# An antibody Fv against NADH dehydrogenase 1 alpha subcomplex assembly factor 3

## The starting design and its footprint

The target was NADH dehydrogenase [ubiquinone] 1 alpha subcomplex assembly factor 3 from Pacificimonas, possibly a single domain of it. Every structure and binding verdict here came from computation, not from experiment.

Target sequence: MGLQKADAPDGAKLIAGLRGDRFVADGEARAGAFLIWPDGIADVALDDIAALDERVLAPILELDPPRDVILIGSGAAMAWPNMDVLAALRERGLGPEVMDSRAAARTYNLLVAEDRAIAALILPLR

Starting Fv: VH: QVQLVQSGAEVKKPGSSVKVSCKASGGIFSIYGYSWVRQAPGQGLEWMGGISLIKGTLNYAQKFQGRVTITADESTSTAYMELSSLRSEDTAVYYCARSSDDGGGFFFWGQGTLVTVSS VL: DIQMTQSPSSLSASVGDRVTITCRASQSISKGLNWYQQKPGKAPKLLIYAASILNSGVPSRFSGSGSGTDFTLTISSLQPEDFATYYCQQSYSSTQTFGQGTKVEIK

Co-folded model of the target and the binder:
């Protein structure tokens, strides 16, 4: 099955790694939760995945083209958001996928390299 | 909401092959890894191999190398495991299981498929 | 392949007991160690991953510890629903392995 993957499109925003317990994205160690997609990044006010609602996701909900995949990084440990939020995203035709933030960051970068219409919410490890 | 639904029980003769399917729903098939784990009656769990769709990698346990073939069909969201040259000691329940590719355990499991090998 | 050895193979315990199960890897696996619970006729259920991270929905009486080669699963106060077989599994290597299992039985 091995496929050769293209490099990410020039200028696409990636999650470059960790500095301490902070994700490095867009040249900065991010202090809190953030949204990221190939063309943009936005800090969001969210401390607990259980408090997620659609308003937090507003910057990515109307992107053109619509996101094929929305990764939801739940923080240091796997945790689920309110299922009503997941259902609402699915009704919009969006593809929400929940994993812990480390897994989400790695998956995000891989999908950007495939030139997929991807966005991610990343909660901090702390 | 994530479901892995496996094909039904099979009865096979020694020397034949079996192919078990695992249809995934409730998620995006192509961003995960899928493994096959078997359990003989009264015995423990035994990892057979796995395919990482997002990394494009395929790995088999040494015990099964040469007899097991793991494949995936993205168009049907289905993973497959084929075991050849069956023997009576291959009688077991065969599970598929899904992981992320970060080395975190198997978060979702299929219901299991009983394969009975008898003359 | 990396060998995983669980201890004990079985144990008997009463409701309310503290139960400890150990798992030893034949070489360092860092924190690449997962724990599963399995009841008869059911698929395994992931309890703990990355040695110590509790999976969603798993009661806080379960905990895991360890790094390198020696790992422990602890049930702080055994409940009736905890009588089951427990497996450790390393996912550090591309070729994964399970321990042989520990059956926890009612005393």
């Amino acid at each position: 099955m091995g496929l050769q993957k293209a490099d990410a499109p020039d200028g696409a925003k990636l999650i470059a790694g960790l500095r301490g317990d902070r994700f490095v994205a867009d040249g900065e160690a991010r202090a809190g939760a953030f949204l990221i997609w190939p063309d943009g990044i936005a800090d969001v006010a969210l401390d607990d995945i259980a408090a997620l609602d659609e308003r937090v996701l507003a910057p990515i909900l109307e992107l053109d083209p619509p996101r094929d995949v929305i990764l939801i990084g739940s923080g240091a440990a796997m945790a689920w958001p309110n299922m009503d939020v997941l259902a609402a995203l699915r009704e919009r035709g969006l593809g929400p996928e929940v994993m812990d933030s480390r897994a989400a960051a790695r998956t995000y970068n891989l999908l950007v390299a495939e030139d997929r219409a991807i966005a991610a919410l990343i909660l901090p490890l702390r | 909401q994530v479901q892995l639904v496996q094909s039904g029980a099979e009865v096979k003769k020694p020397g034949s092959s079996v192919k078990v399917s695992c249809k995934a729903s409730g998620g995006i098939f192509s961003i995960y890894g899928y493994s096959w784990v078997r359990q003989a009656p009264g015995q423990g769990l035994e990892w057979m191999g796995g395919i990482s769709l997002i990394k494009g990698t395929l790995n088999y346990a040494q015990k099964f190398q040469g007899r097991v073939t793991i494949t995936a069909d993205e168009s049907t969201s289905t993973a497959y495991m084929e075991l050849s040259s069956l023997r009576s000691e291959d009688t077991a329940v065969y599970y598929c299981a899904r992981s992320s590719d970060d080395g975190g355990g198997f978060f979702f499991w299929g219901q299991g498929t009983l394969v009975t090998v008898s003359s | 392949d990396i060998q995983m050895t669980q201890s004990p193979s079985s144990l008997s315990a009463s409701v309310g007991d503290r139960v400890t199960i150990t798992c030893r890897a034949s070489q360092s696996i860092s924190k690449g160690l997962n724990w599963y619970q399995q009841k008869p006729g059911k698929a395994p259920k992931l309890l703990i991953y990355a040695a110590s991270i509790l999976n969603s929905g798993v009661p806080s009486r379960f905990s895991g510890s360890g790094s390198g080669t020696d790992f422990t699963l602890t049930i702080s106060s055994l409940q009736p629903e905890d009588f089951a077989t427990y497996y450790c599994q390393q996912s550090y290597s591309s070729t994964q392995t399970f321990g042989q299992g520990t059956k926890v039985e009612i005393k």

The prefixes H: and L: mark the heavy and light chains, and unprefixed residues belong to the target. Numbering is sequential along each chain.

CDR-H1 lay against the target's strands. H:Ile28 packed on Val69, Gly95 and Glu97, and its backbone hydrogen-bonded to Glu97. H:Tyr32 also hydrogen-bonded to Glu97 and rested on Met99, while H:Ile31 reached from Glu97 to Thr107 and Leu111 on a neighbouring helix. In CDR-H2, H:Ile54 covered Thr107, Leu110 and Leu111 and made a backbone hydrogen bond to Lys5.

A target loop met H:Phe107 at Met78, H:Phe108 at Trp80 and L:Ile53 at Ala77. The framework residue L:Tyr49 hydrogen-bonded to Asp100 and to the Met78 backbone.

## CDR-H1 and the surrounding loops

Round 1 combined H:Ile31Pro and H:Tyr32His in CDR-H1 with H:Leu53Val in CDR-H2, and the modelled interface deteriorated sharply. The variant could not be placed reliably. Proline restricts the backbone and histidine lacks tyrosine's reach, so either could have disturbed the contacts around Glu97. H:Leu53 had made no lasting contact.

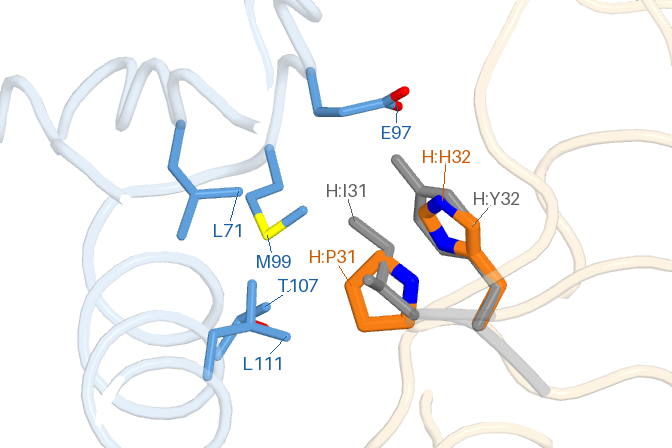
H:Ile31Pro and H:Tyr32His are laid onto the earlier pose near Glu97, Met99, Thr107 and Leu111, with old side chains gray, new ones orange and target residues blue. The close-ups each come from a single predicted structure, whose polar contacts are dashed; the discussion ignores those that don't recur across predictions.

Round 2 introduced H:Gly56Asn in CDR-H2 with H:Ser100Tyr and H:Asp102Gln in CDR-H3, giving a much poorer predicted binder. H:Gly56 had only grazed Leu3, H:Ser100 had brushed Ala103, and H:Asp102 had no regular partner. With no dependable pose, crowding by the large tyrosine was just one possible cause.

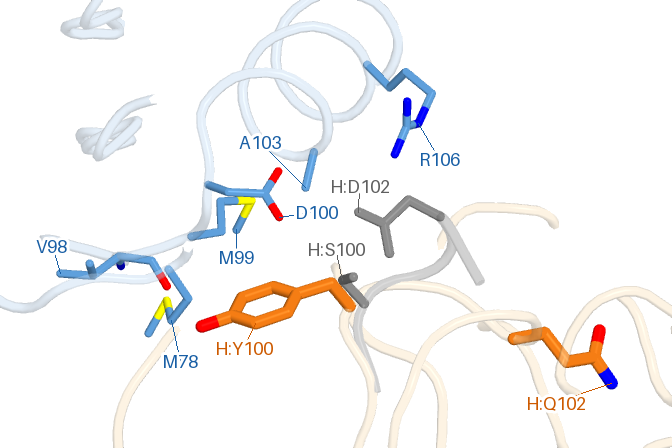
H:Ser100Tyr and H:Asp102Gln are overlaid on the earlier pose near Met99, Ala103 and Arg106.

In round 3, H:Gly27Lys and H:Tyr32Arg in CDR-H1, with H:Phe108Leu in CDR-H3, were predicted to bind far worse. No convincing complex emerged. Two positive charges near Glu97 might look attractive, but the set also removed the aromatic rings that had rested on Met99 and Trp80.

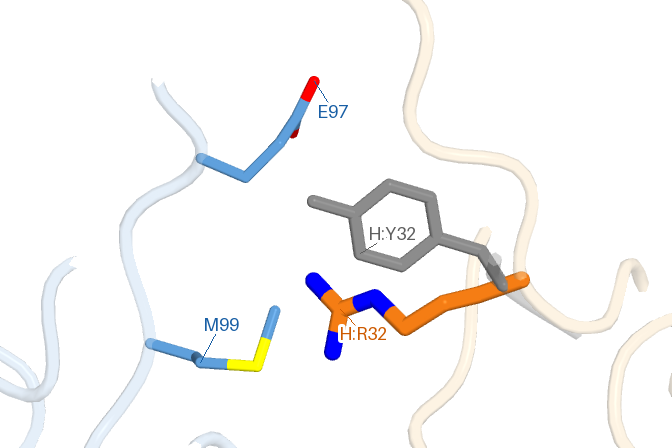
H:Tyr32Arg is superimposed on the earlier pose beside Glu97 and Met99.

Round 4 tested H:Ile31Thr alone, and it was greatly inferior by the score. Isoleucine had packed on Glu97, Thr107 and Leu111, whereas the threonine variant found no reliable placement. Threonine keeps the branching but is shorter and polar, which suggested that the site needed isoleucine's nonpolar surface.

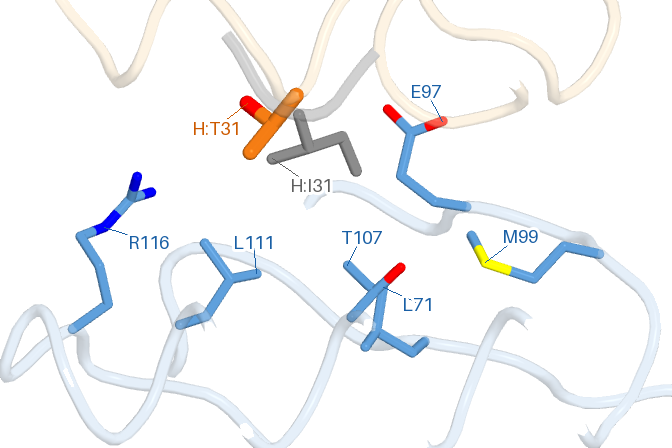
H:Ile31Thr is shown among Leu71, Glu97, Met99, Thr107 and Leu111.

## The light chain and the Met78 loop

Round 5 brought together H:Asp102Asn, L:Tyr49Pro and the CDR-L2 replacement L:Ser56Tyr, and the design was predicted to bind worse. Its pose was uncertain. Proline could not supply the hydrogen bonds of L:Tyr49 to Met78 and Asp100, a plausible cost. The other replacements removed a charge and added bulk where serine had skimmed Met78 and Trp80.

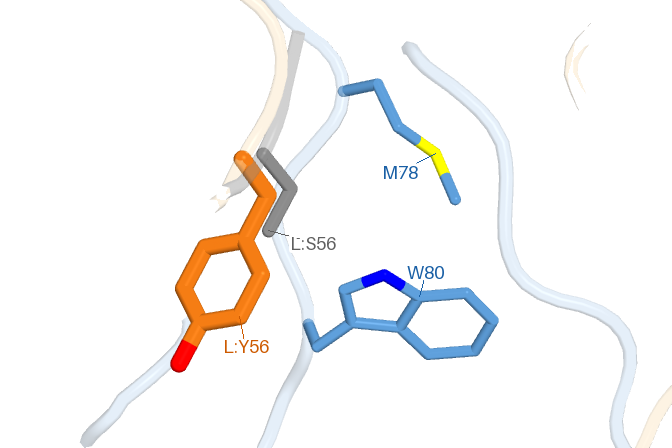
L:Ser56Tyr is laid onto the earlier pose next to Met78 and Trp80.

## Where the strands meet the helix

With H:Ile31Phe alone in round 6, the modelled interface deteriorated severely. No trustworthy pose replaced the one in which isoleucine bridged strand and helix. Taken with the threonine result, this implied that shape mattered as well as hydrophobicity, and that a rigid ring fitted poorly.

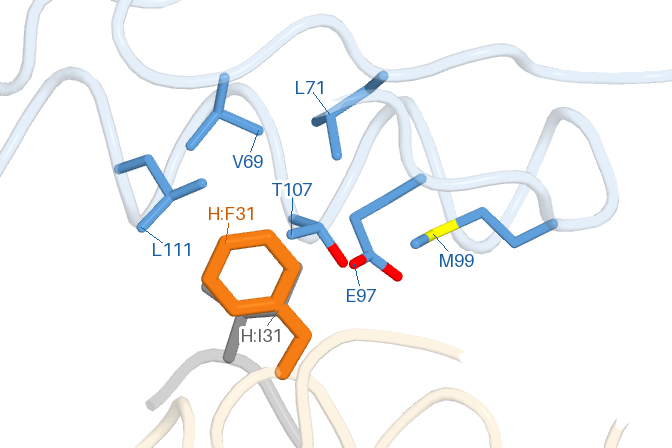
H:Ile31Phe is shown with Val69, Leu71, Glu97, Met99, Thr107 and Leu111.

Round 7 made H:Arg98Tyr at the base of CDR-H3 and produced a far poorer predicted binder, with no settled pose. The arginine had no persistent target contact, so contacts did not explain the loss. It may have supported the loop or complemented the charge of nearby Glu97.

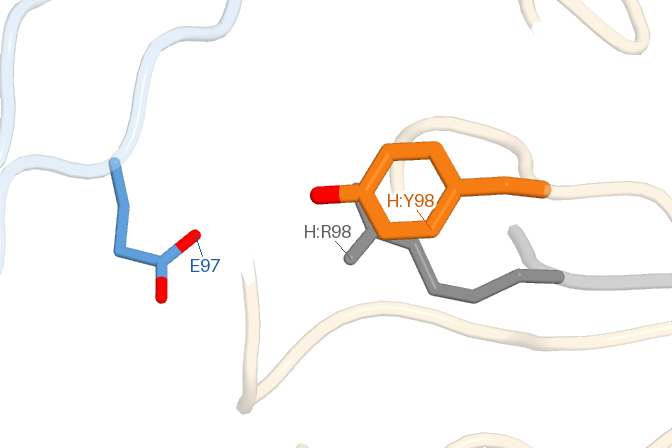
H:Arg98Tyr is shown with Glu97.

Round 8 tried H:Ser100Val in CDR-H3, and the modelled interface improved greatly. Where serine had only brushed Ala103, valine packed on both Ala103 and Met99. A compact nonpolar side chain probably filled space that serine left open, and that the tyrosine of round 2 may have overfilled. This design became the current lead.

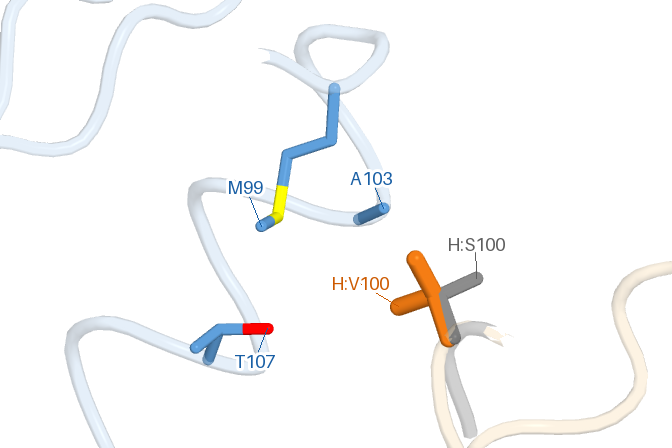
H:Ser100Val is shown beside Met99, Ala103 and Thr107.

## The interface rim and the Arg106–Glu114 helix

Round 9 added H:Gly27Pro, H:Asp102Glu and L:Ser56Arg to the current lead, and the result was far inferior by the score. The variant lacked a credible pose. Contacts offered little explanation, since H:Gly27 had merely grazed Glu97, L:Ser56 had skimmed Met78 and Trp80, and H:Asp102 had no stable partner. Proline may have strained CDR-H1.

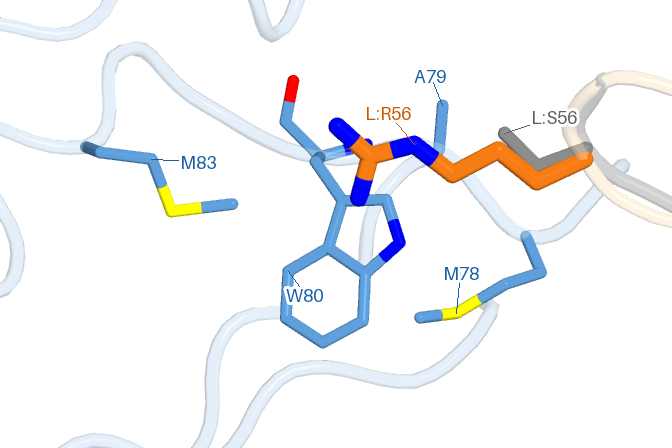
L:Ser56Arg is overlaid on the earlier pose near Met78, Ala79, Trp80 and Met83.

Round 10 joined H:Ile28Thr in CDR-H1 to H:Ile54Leu and H:Gly56Lys in CDR-H2, and the design was predicted to bind better. Threonine gave up packing on Val69 and Gly95, but kept the backbone hydrogen bond to Glu97 and added another to the same residue. Leucine still covered Thr107, Leu110 and Leu111, though the bond to Lys5 disappeared. Lysine formed a salt bridge with Glu114, which glycine could not do. The new polar contacts plausibly outweighed the losses, although no replacement was isolated. All three entered the current lead.

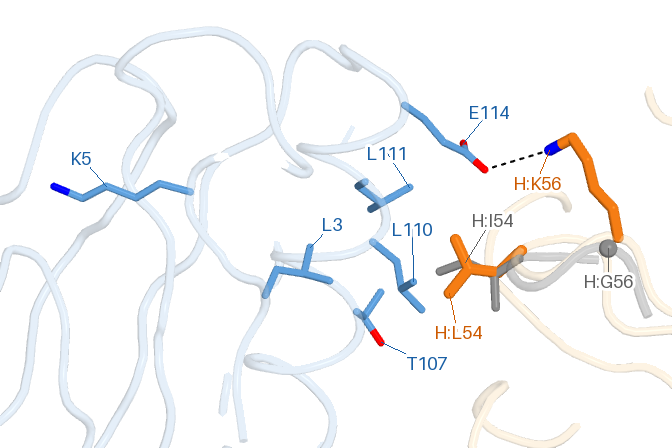
H:Ile54Leu and H:Gly56Lys are shown with Lys5, Thr107, Leu110, Leu111 and Glu114.

In round 11, H:Asp102Trp alone was predicted to bind much worse. In the current lead, this aspartate had come to form a salt bridge with Arg106. Tryptophan removed the charge and added considerable bulk, and either change could explain why no dependable pose was found.

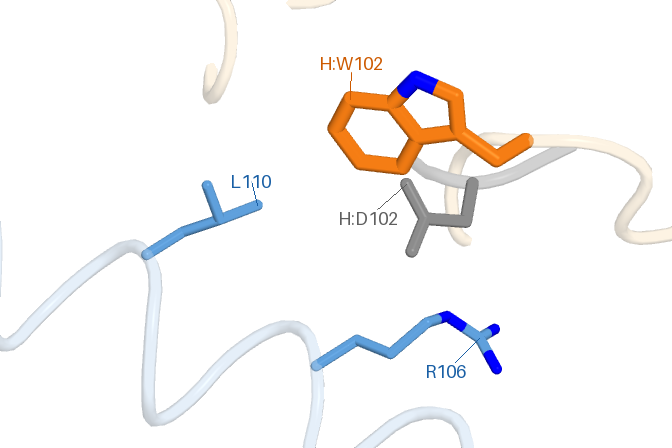
H:Asp102Trp is superimposed on the earlier pose near Arg106 and Leu110.

Round 12 combined H:Gly33Ala in CDR-H1, H:Asp101Pro in CDR-H3 and L:Gln96Tyr in CDR-L3, yielding a better predicted binder. Aspartate had just skimmed Leu110, whereas proline packed on Thr107. Neither of the other positions contacted the target consistently, before or after. H:Val100 packing on Ala103 firmed up and L:Ser56 settled against Met78, while H:Ile31 lost Leu111 and H:Leu54 lost Thr107. Proline may have stiffened the loop and suited this largely nonpolar surface, but the credit belonged to the set. All three were carried forward.

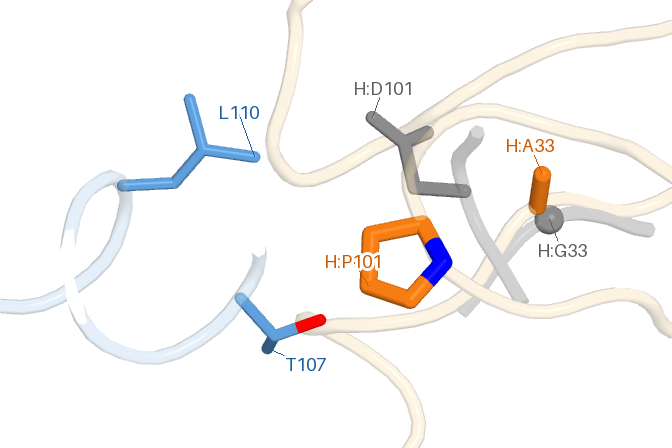
H:Asp101Pro and H:Gly33Ala are shown with Thr107 and Leu110.

## Along the Glu97 strand and across to the helix

Round 13 made H:Gly26Leu in CDR-H1, and the modelled interface was essentially unchanged by the score. Leucine packed on Arg90, which glycine had only grazed, and H:Gln1 gained contact with Trp80. These peripheral contacts apparently added little, and the replacement was not kept.

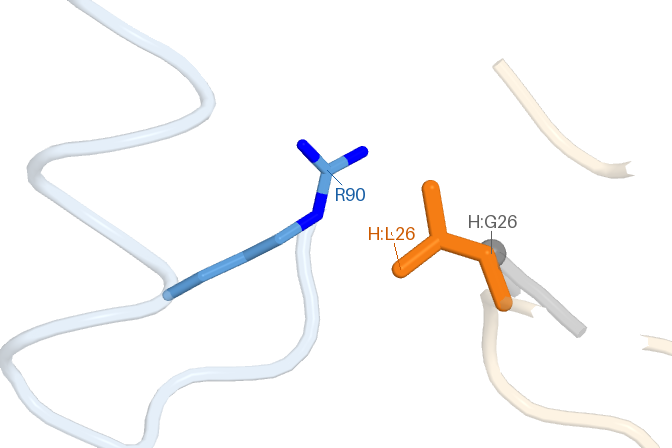
H:Gly26Leu is shown next to Arg90.

Round 14 changed consecutive CDR-H1 residues with H:Ser30Pro, H:Ile31Val and H:Tyr32Leu, and the modelled interface deteriorated drastically. The complex could not be modelled with confidence. H:Ser30 had barely reached Arg116, but H:Ile31 had packed on Val69 and Glu97, and H:Tyr32 on Glu97 and Met99. Valine offered less surface, leucine could not hydrogen-bond to Glu97, and proline may have bent the loop.

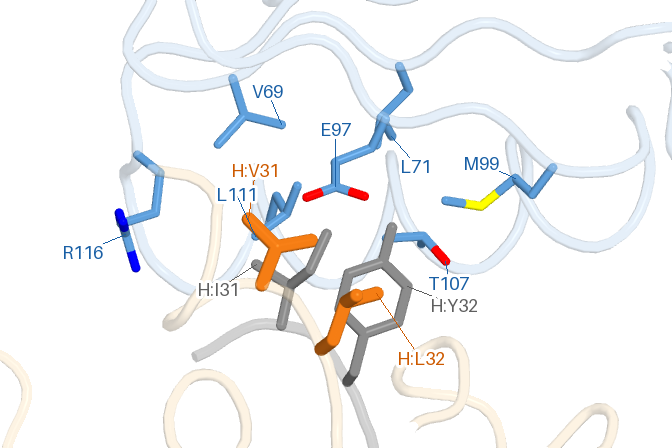
H:Ile31Val and H:Tyr32Leu are shown among Val69, Glu97, Met99, Leu111 and Arg116.

In round 15, H:Thr28Arg, H:Arg98Asn and H:Asp102Glu together were far inferior by the score. The new arginine gained a salt bridge and a hydrogen bond with Asp68, packed on Val69 and kept the backbone bond to Glu97. However, it lost threonine's additional bond and approached the like charge of Arg116. Glutamate still touched Arg106 but made no salt bridge, suggesting that reach mattered as well as charge. Position H:98 remained without a steady contact. Elsewhere, H:Gln1 met Trp80, while H:Tyr32 left Met99 and L:Ser56 left Met78.

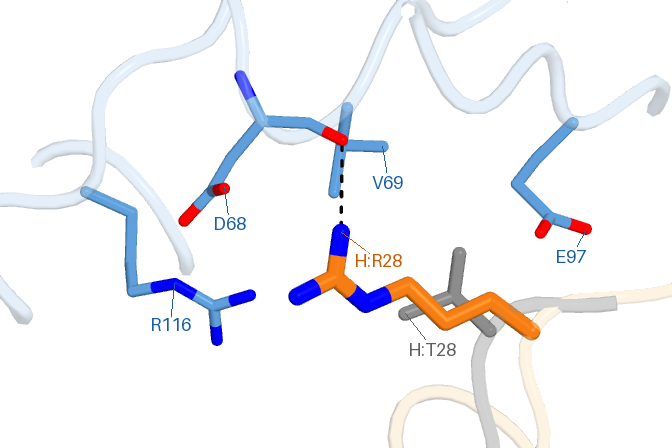
H:Thr28Arg is shown with Asp68, Val69, Glu97 and Arg116.

Round 16 grouped H:Leu54Ile, H:Arg98Asn and H:Asp102Tyr into a much poorer predicted binder, whose placement was unreliable. Leucine had packed on Leu110 and Leu111, but isoleucine had covered that patch in earlier leads. Losing H:Arg98 or the salt bridge to Arg106 therefore seemed likelier causes.

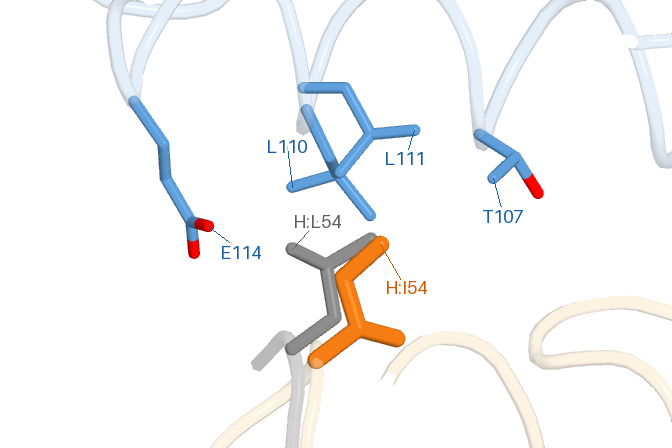
H:Leu54Ile is shown beside Thr107, Leu110, Leu111 and Glu114.

Round 17 applied H:Gly27Lys, H:Tyr32Asn and L:Ile53Met, and the design was predicted to bind far worse. Asparagine only brushed Glu97, losing tyrosine's hydrogen bond and its packing on Met99. Lysine skimmed Gly93 and Leu94, and methionine kept the CDR-L2 contact with Ala77. H:Thr28 lost its backbone bond to Glu97, H:Ile31 lost Glu97, and H:Val100 lost Met99. New contacts from H:Thr28 to Gly95 and H:Ile31 to Leu111, and a salt bridge from H:Arg98 to Glu97, did not compensate. CDR-H1 appeared to have slipped along the strand.

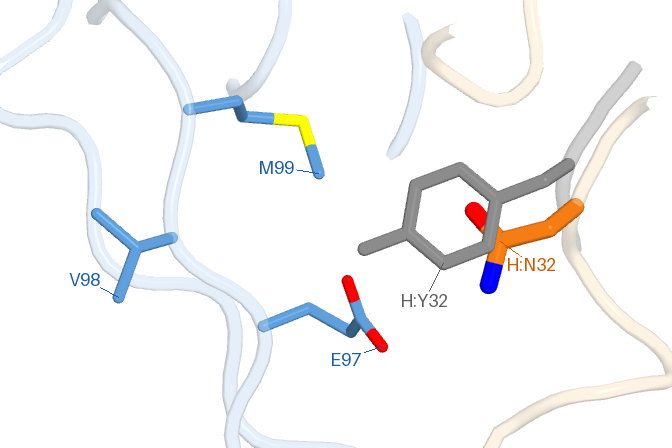
H:Tyr32Asn is shown with Glu97, Val98 and Met99.

## The resulting design

The best design came from round 12. It carried H:Ile28Thr, H:Gly33Ala, H:Ile54Leu, H:Gly56Lys, H:Ser100Val, H:Asp101Pro and L:Gln96Tyr. It was predicted to bind far better than the starting Fv, and its interface was modelled with confidence.

Final Fv: VH: QVQLVQSGAEVKKPGSSVKVSCKASGGTFSIYAYSWVRQAPGQGLEWMGGISLLKKTLNYAQKFQGRVTITADESTSTAYMELSSLRSEDTAVYYCARSVPDGGGFFFWGQGTLVTVSS VL: DIQMTQSPSSLSASVGDRVTITCRASQSISKGLNWYQQKPGKAPKLLIYAASILNSGVPSRFSGSGSGTDFTLTISSLQPEDFATYYCQQSYSSTYTFGQGTKVEIK

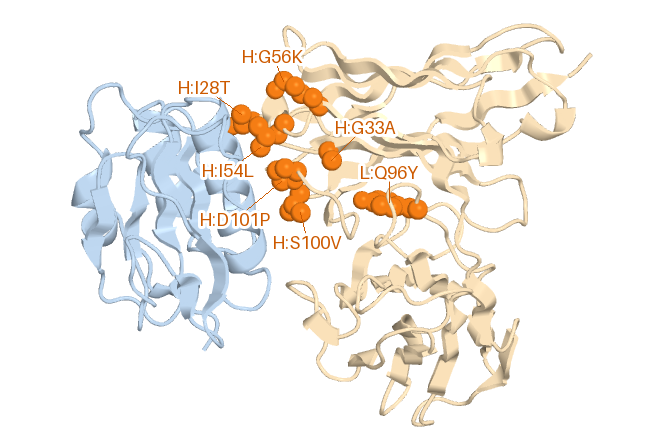
The whole final complex is shown with the target pale blue, the binder pale orange and the side chains that differ from the start as orange spheres.

## What the target wants from a binder

On the strands, the predictions favored hydrogen bonds to Glu97 from H:Thr28 and H:Tyr32, with the tyrosine also covering Met99. Position H:31 preferred isoleucine to both a smaller polar residue and an aromatic one. The clearest single gain came from a compact hydrophobe, valine, at H:100 against Met99 and Ala103.

Along the helix, they favored nonpolar packing flanked by matched charges. H:Pro101 lay on Thr107, H:Leu54 on Leu110 and Leu111, and H:Lys55 on Leu110, while H:Asp102 paired with Arg106 and H:Lys56 with Glu114. The support for H:28, H:54, H:56 and H:101 came only from combined replacements.

At the Met78 loop, the best model retained aromatic packing from H:Phe107 and H:Phe108, the hydrogen bonds of L:Tyr49, and contacts from L:Ile53 and L:Ser56.

The predictions argued against changing H:Ile31, putting a bulky aromatic at H:102, or replacing H:Arg98 merely because it lacked contacts. Every set that removed H:Tyr32 or put proline in CDR-H1 also fared badly. Extra contacts at the rim, near Arg90 or Asp68, came with no predicted gain.